# Fitting a minibinder to the MGS-like domain of PurH

A lone phenylalanine sits in a loop at this binding site, among histidines and aliphatic side chains. The target is the MGS-like domain of the bifunctional purine biosynthesis protein PurH from Burkholderia mallei, and the binder has 64 residues and three helices.

Target: MIKQALISVSDKTGIVDFAKALSALGVKLLSTGGTAKLLADAGLPVTEVADYTGFPEMLDGRVKTLHPKVHGGILARRDLPEHMQALEAHGIPTIDLLVVNLYPFVQTIAKDDCTLADAIENIDIGGPTMLRSAAKNHRDVTVVV

Starting binder: ESLDEFARRFAREMVRVFGEEDIGMSEDEFAEYARRMLEEAKRQGKYEEMMGPFKVLLMILLSQ

A model of the two together, with the target as the first chain:
Amino acid sequence: MIKQALISVSDKTGIVDFAKALSALGVKLLSTGGTAKLLADAGLPVTEVADYTGFPEMLDGRVKTLHPKVHGGILARRDLPEHMQALEAHGIPTIDLLVVNLYPFVQTIAKDDCTLADAIENIDIGGPTMLRSAAKNHRDVTVVV
Amino acid sequence: ESLDEFARRFAREMVRVFGEEDIGMSEDEFAEYARRMLEEAKRQGKYEEMMGPFKVLLMILLSQ
Repeated sequence: MIKQALISVSDKTGIVDFAKALSALGVKLLSTGGTAKLLADAGLPVTEVADYTGFPEMLDGRVKTLHPKVHGGILARRDLPEHMQALEAHGIPTIDLLVVNLYPFVQTIAKDDCTLADAIENIDIGGPTMLRSAAKNHRDVTVVV
Repeated sequence: ESLDEFARRFAREMVRVFGEEDIGMSEDEFAEYARRMLEEAKRQGKYEEMMGPFKVLLMILLSQ
């Protein structure tokens, strides 16, 4: 059962409609950066990753998805009681769906009309690590790229 | 275990599981990142709140 989704995409085509469908099914939405702003502007109940982790951005917004609360929620084996009990003891919800695309930063900056803001939006150094976590726990985490 | 020792151990396991390329930092850089997160949490009176998730993830990584 999908209880929570983390959505962070560079290609925002159709993402608002997709997120609305998830929200209508009772799925909690986590997001970051431009994706979070887009979903919030559409009126969706979205939690920004910085708020989700309960900690101000300290070192760089570019690494916020490397937070232990994010990866703990992805990697925890739902069939292992010790993992689930540890999550519960520390208030870490599972992340059951990842909607991420690693649309290549290189392809973005190769555009003739690429702005600095566009380039910064496409920098998320936590993305590959999230995908690897989901692959390691593919039985419990669904990935849409 | 000191905070510095914990941060180095945490970083070692993160790099073992994911690789420096995926993390985007060397093991030493990530250890410093983890140390600074925990030190700032201590300054804000949130050390145990932040340390808990670090310990949970470390336990999960050790099971990998």

All structures and binding effects here are computed, not measured. Each step edits the working design, the best so far.

## 1. Q44M and G52T

Binder Q44 (helix 2) grazes target P56, and binder G52 (helix 3) grazes target H90. Do these edits help or harm?

They harm predicted binding badly. No reliable pose emerges, which such faint original contacts do not explain.

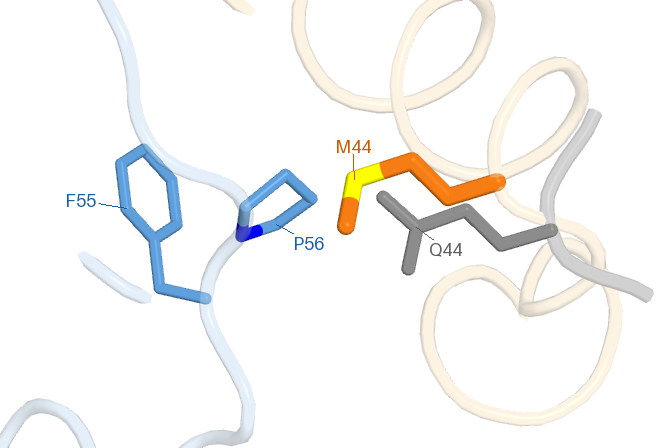
Q44M beside target F55 and P56, with the old side chain gray, the new one orange and target residues blue. The close-ups each come from a single predicted structure, whose polar contacts are dashed; the text goes by what most predictions agree on, which may be fewer bonds.

## 2. P53N and F54N

In helix 3, P53 rests on target K69 and I92, and F54 on target P68. What would you expect from two asparagines?

Expect much weaker binding. The model finds no convincing placement, probably because polar amides replace nonpolar rings.

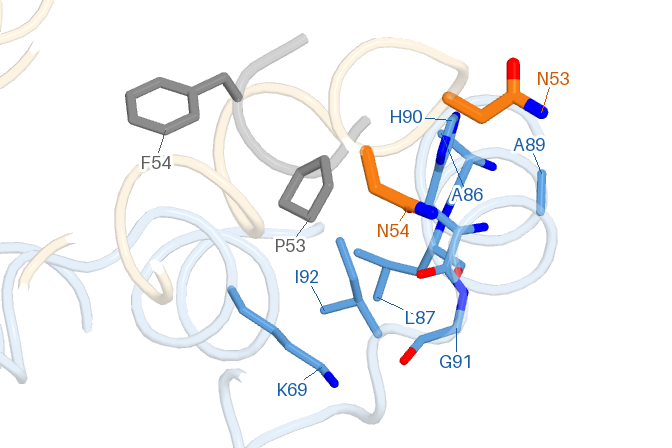
P53N and F54N laid onto the earlier pose, near target K69, H90 and I92.

## 3. F18N and K46V

F18 (helix 1) lies against target T129, R132 and S133, while K46 (helix 3) brushes target G54. Is the edited binder stickier?

No, it is predicted to be less sticky. N18 keeps those partners and hydrogen-bonds to S133, but V46 makes no lasting contact and binder V17 leaves target K136. The new bond may not repay the lost nonpolar surface.

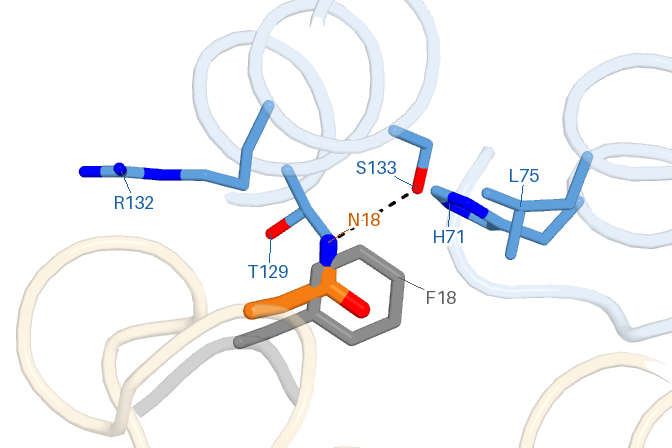
F18N with target T129, R132 and S133.

## 4. I23M and M25W

In the loop after helix 1, I23 skims target L66, I125 and T129, and M25 meets target V63. What's the verdict?

Predicted binding hardly changes, so neither edit stays. M23 contacts target T129, and W25 spreads over target L59, V63, L66 and I125. However, T129 loses binder F18 and its backbone hydrogen bond with binder D22, so gains and losses may cancel.

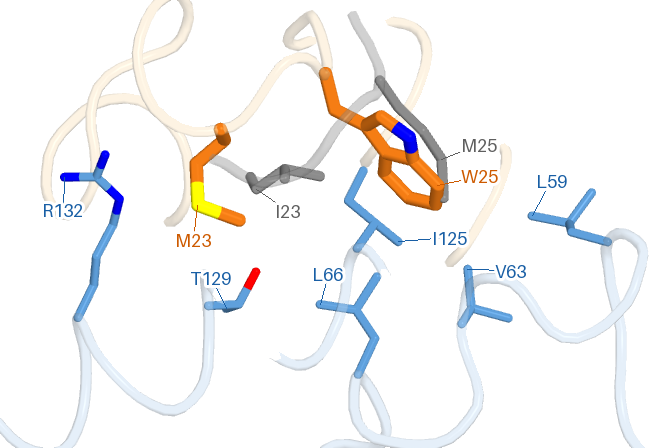
M25W and I23M with target L59, V63, L66, I125 and T129.

## 5. M37F and V56I

M37 (helix 2) contacts target H67, and V56 (helix 3) nestles among target A86, H90 and I92. Does enlarging both help or harm?

It greatly harms predicted binding, leaving no trustworthy pose. Either position may lack room.

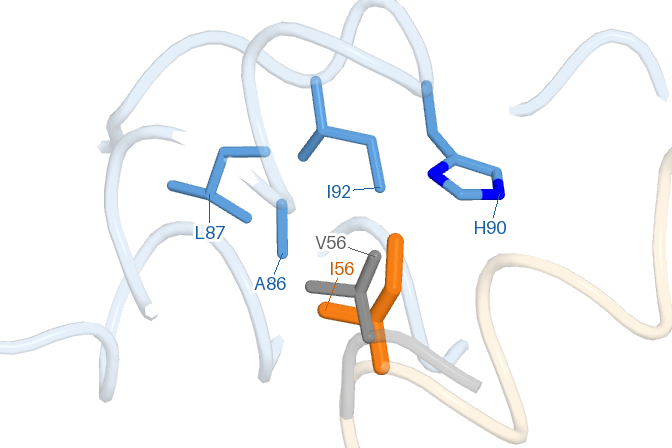
V56I among target A86, L87, H90 and I92.

## 6. I23L and L61S

Loop residue I23 skims target L66, I125 and T129, while L61 (helix 3) just reaches target L75. What should you expect?

Expect weaker binding, with the pose uncertain. The contacts give little explanation, though serine could weaken the binder's own packing.

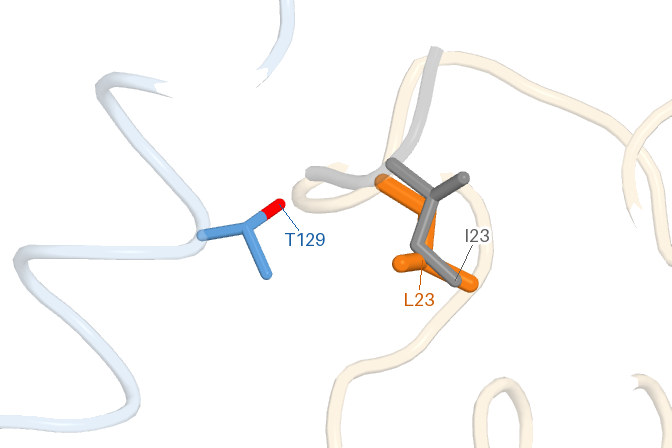
I23L beside target T129.

## 7. M14F and P53Y

M14 (helix 1) has no steady target partner, and P53 (helix 3) rests on target K69 and I92. Do two aromatic rings make the binder stickier?

Yes, far stickier in the model, and both edits enter the working design. F14 reaches target T129, while Y53 adds target H67 and P68 to proline's partners. The rings plausibly fill open space, and removing proline may steady the helix.

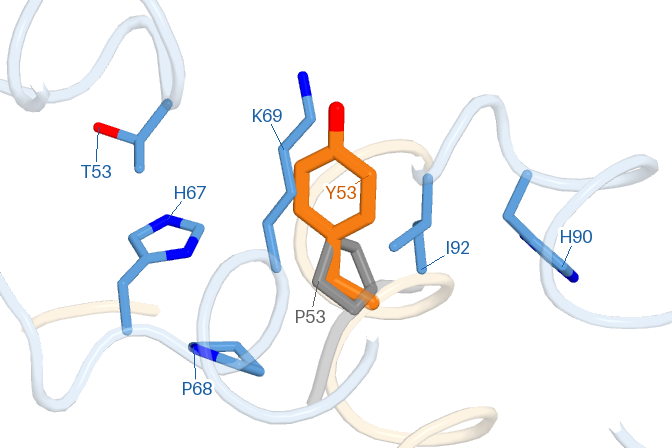
P53Y with target H67, P68, K69 and I92.

## 8. D22N and V56I

Loop residue D22 forms a salt bridge with target R132 and a backbone hydrogen bond to target T129. V56 (helix 3) contacts target A86, H90 and I92. What's the verdict here?

Very unfavorable: predicted binding drops and no dependable pose remains. Neutral asparagine cannot form the salt bridge, but V56I also appears in step 5 and could be responsible.

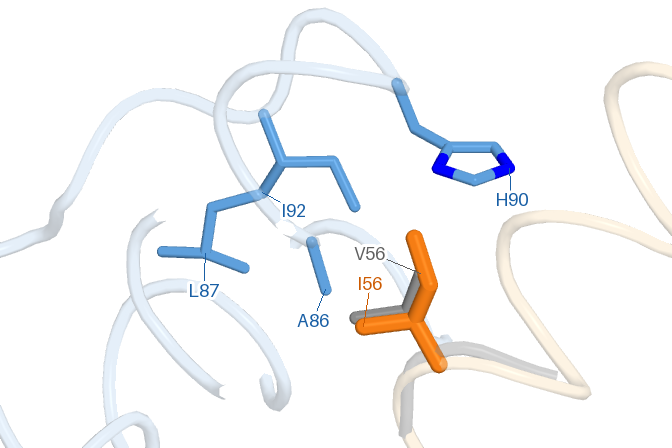
V56I near target A86, H90 and I92.

## 9. F18L and S63D

F18 (helix 1) covers target T129, R132 and S133, and S63 (helix 3) hydrogen-bonds to target H83. Do the edits help or harm?

They help predicted binding, and both carry forward. L18 keeps the same partners, while binder F14 gains target H71 and binder D22 gains target P128. D63 bonds to and presses against H83, despite the like charge of nearby target E82. Leucine may let its neighbors settle, though neither edit is tested alone.

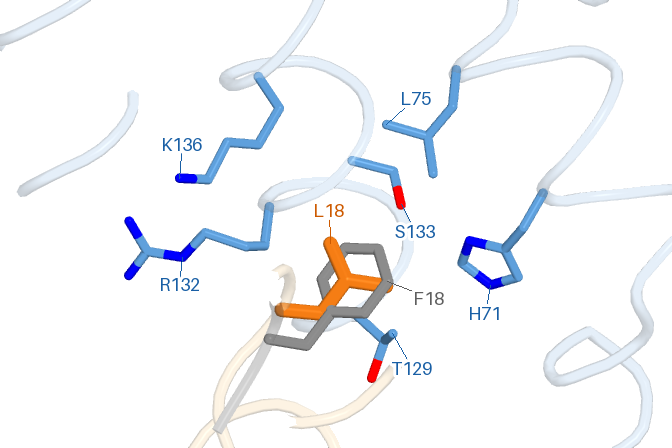
F18L with target H71, T129, R132 and S133.

## 10. I23H and E40L

Loop residue I23 grazes target L66 and T129, and E40 (helix 2) leans on target F55. What would you expect now?

Binding is expected to weaken. L40 adds target P56, but H23 has no stable contact, and binder D22 loses target P128 and its bond to T129. The disturbed loop may outweigh the added packing.

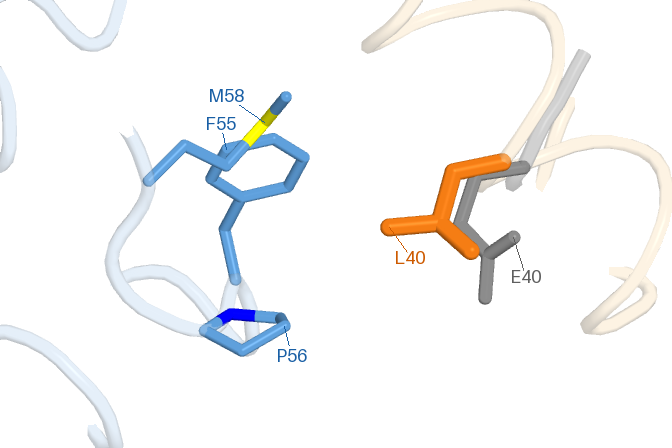
E40L with target F55, P56 and M58.

## 11. Y33K and Y53N

Y33 (helix 2) covers target M58, L59, V63 and L66, hydrogen-bonding to the backbone of the last two. Y53 (helix 3) spans target H67, P68, K69 and I92. Is this variant stickier?

No, it is modelled as far less sticky, with no settled pose. Lysine and asparagine probably cannot replace the broad ring surfaces.

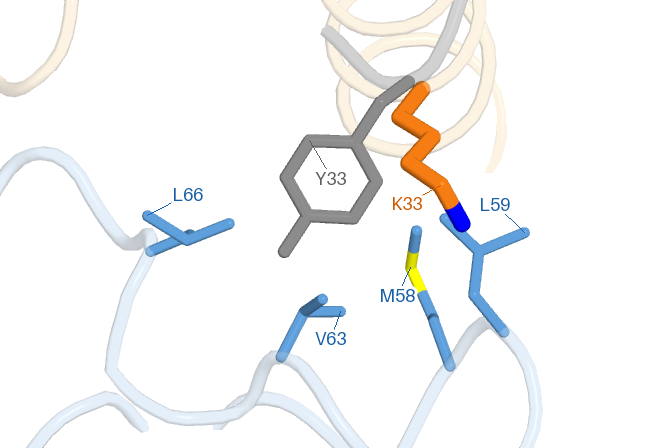
Y33K laid onto the earlier pose, with target M58, L59, V63 and L66.

## 12. I23Q and G52N

Loop residue I23 lightly touches target L66 and T129, as G52 (helix 3) does target H90. What's the verdict on two amides?

Unfavorable: weaker predicted binding. Q23 meets target I125 and T129, and N52 meets H90. Yet binder D22 again loses target P128 and its T129 bond, and binder Y33 loses target L59, suggesting that new contacts displace better ones.

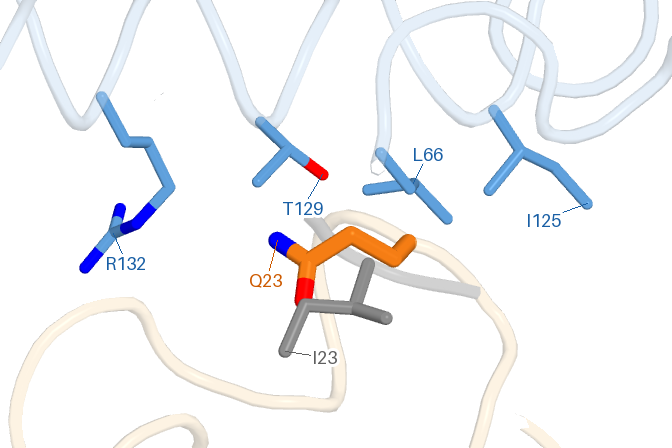
I23Q with target L66, I125, T129 and R132.

## 13. F14Q and L57V

F14 (helix 1) contacts target L66, H71 and T129, while L57 (helix 3) contacts target P68 and H71. Do these edits help or harm?

They harm predicted binding severely. Q14 holds only a hydrogen bond to H71, V57 reaches only P68, and binder L18 loses target T129 and S133. Stripping nonpolar cover from around H71 is the likely cost.

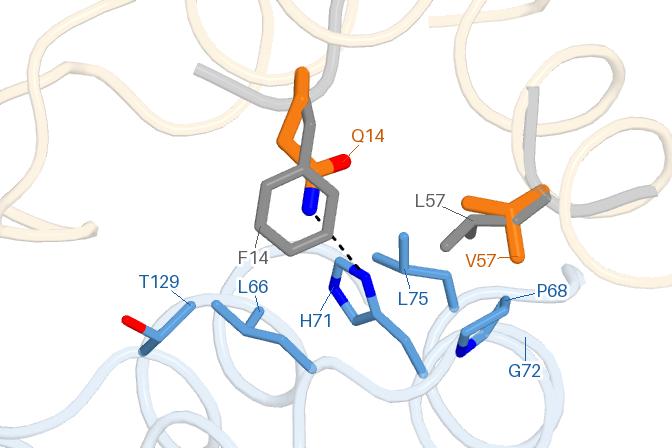
L57V and F14Q with target L66, P68, H71 and T129.

## 14. A41E and D63Y

A41 (helix 2) brushes target F55, and D63 (helix 3) bonds to target H83 near E82. What do you expect?

Expect far weaker binding. E41 lies against F55, and Y63 contacts target L80, E82 and H83, moving its hydrogen bond to E82. Losing the H83 bond may hurt, as may placing a charge against phenylalanine.

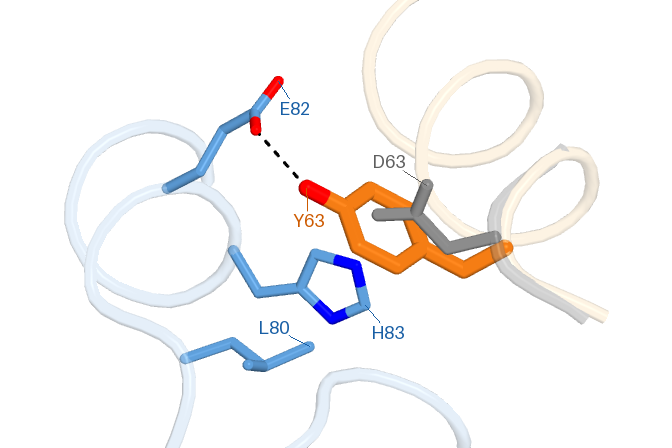
D63Y with target L80, E82 and H83.

## 15. Q44Y and D63N

Q44 (helix 2) skims target G54 and P56, and D63 (helix 3) holds target H83 near E82. Does this pair add stickiness?

No, the prediction is less sticky. Y44 rests on P56, and N63 keeps the H83 bond without the like charge beside E82. These contacts do not explain the decline.

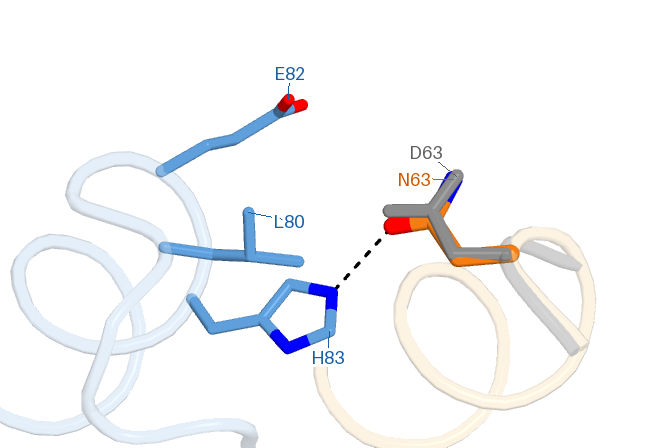
D63N with target L80, E82 and H83.

## 16. G52R and F54P

In helix 3, G52 grazes target H90, and F54 rests on target P68. What's the binding verdict?

Predicted binding is weaker. R52 meets H90 and P54 keeps P68, but binder Y33 loses target M58 and its bond to V63. Proline may distort the helix and shift the binder.

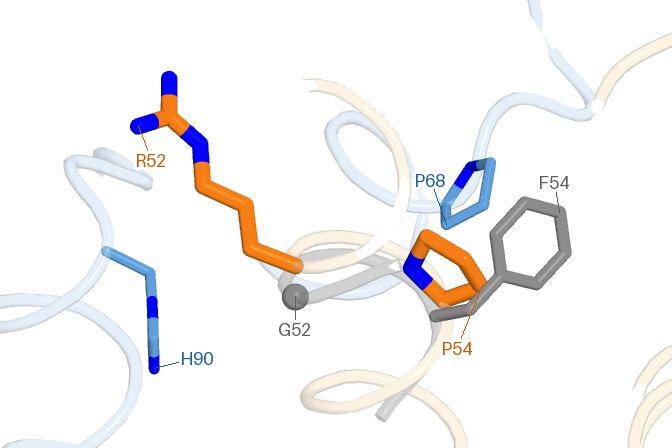
F54P and G52R with target P68 and H90.

## What the target wants

The best design comes from step 9 and carries M14F, F18L, P53Y and S63D. Its modelled interface is confident, and its predicted binding far exceeds the starting binder's.

Final binder: ESLDEFARRFAREFVRVLGEEDIGMSEDEFAEYARRMLEEAKRQGKYEEMMGYFKVLLMILLDQ

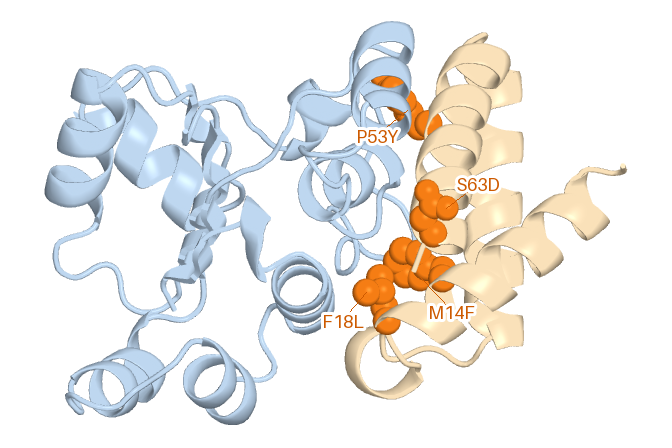
The final complex, with the target pale blue, the binder pale orange and the changed side chains as orange spheres.

The predictions favor broad nonpolar cover: binder F14 and L57 around target H71, Y53 across target H67 to K69, and Y33 over target M58, L59, V63 and L66. They also favor leucine at binder position 18, against target T129, R132 and S133. Binder M37 and M50 cover target F55 and H67, while V56 and I60 seat helix 3.

The favored polar anchors are binder D22, paired with target R132, and D63, bonded to target H83.

The predictions discourage polar replacements for the binder's interface rings, extra bulk at 56, proline at 54, and replacing G52 or I23. Because edits always come in pairs, each single-position lesson remains an inference.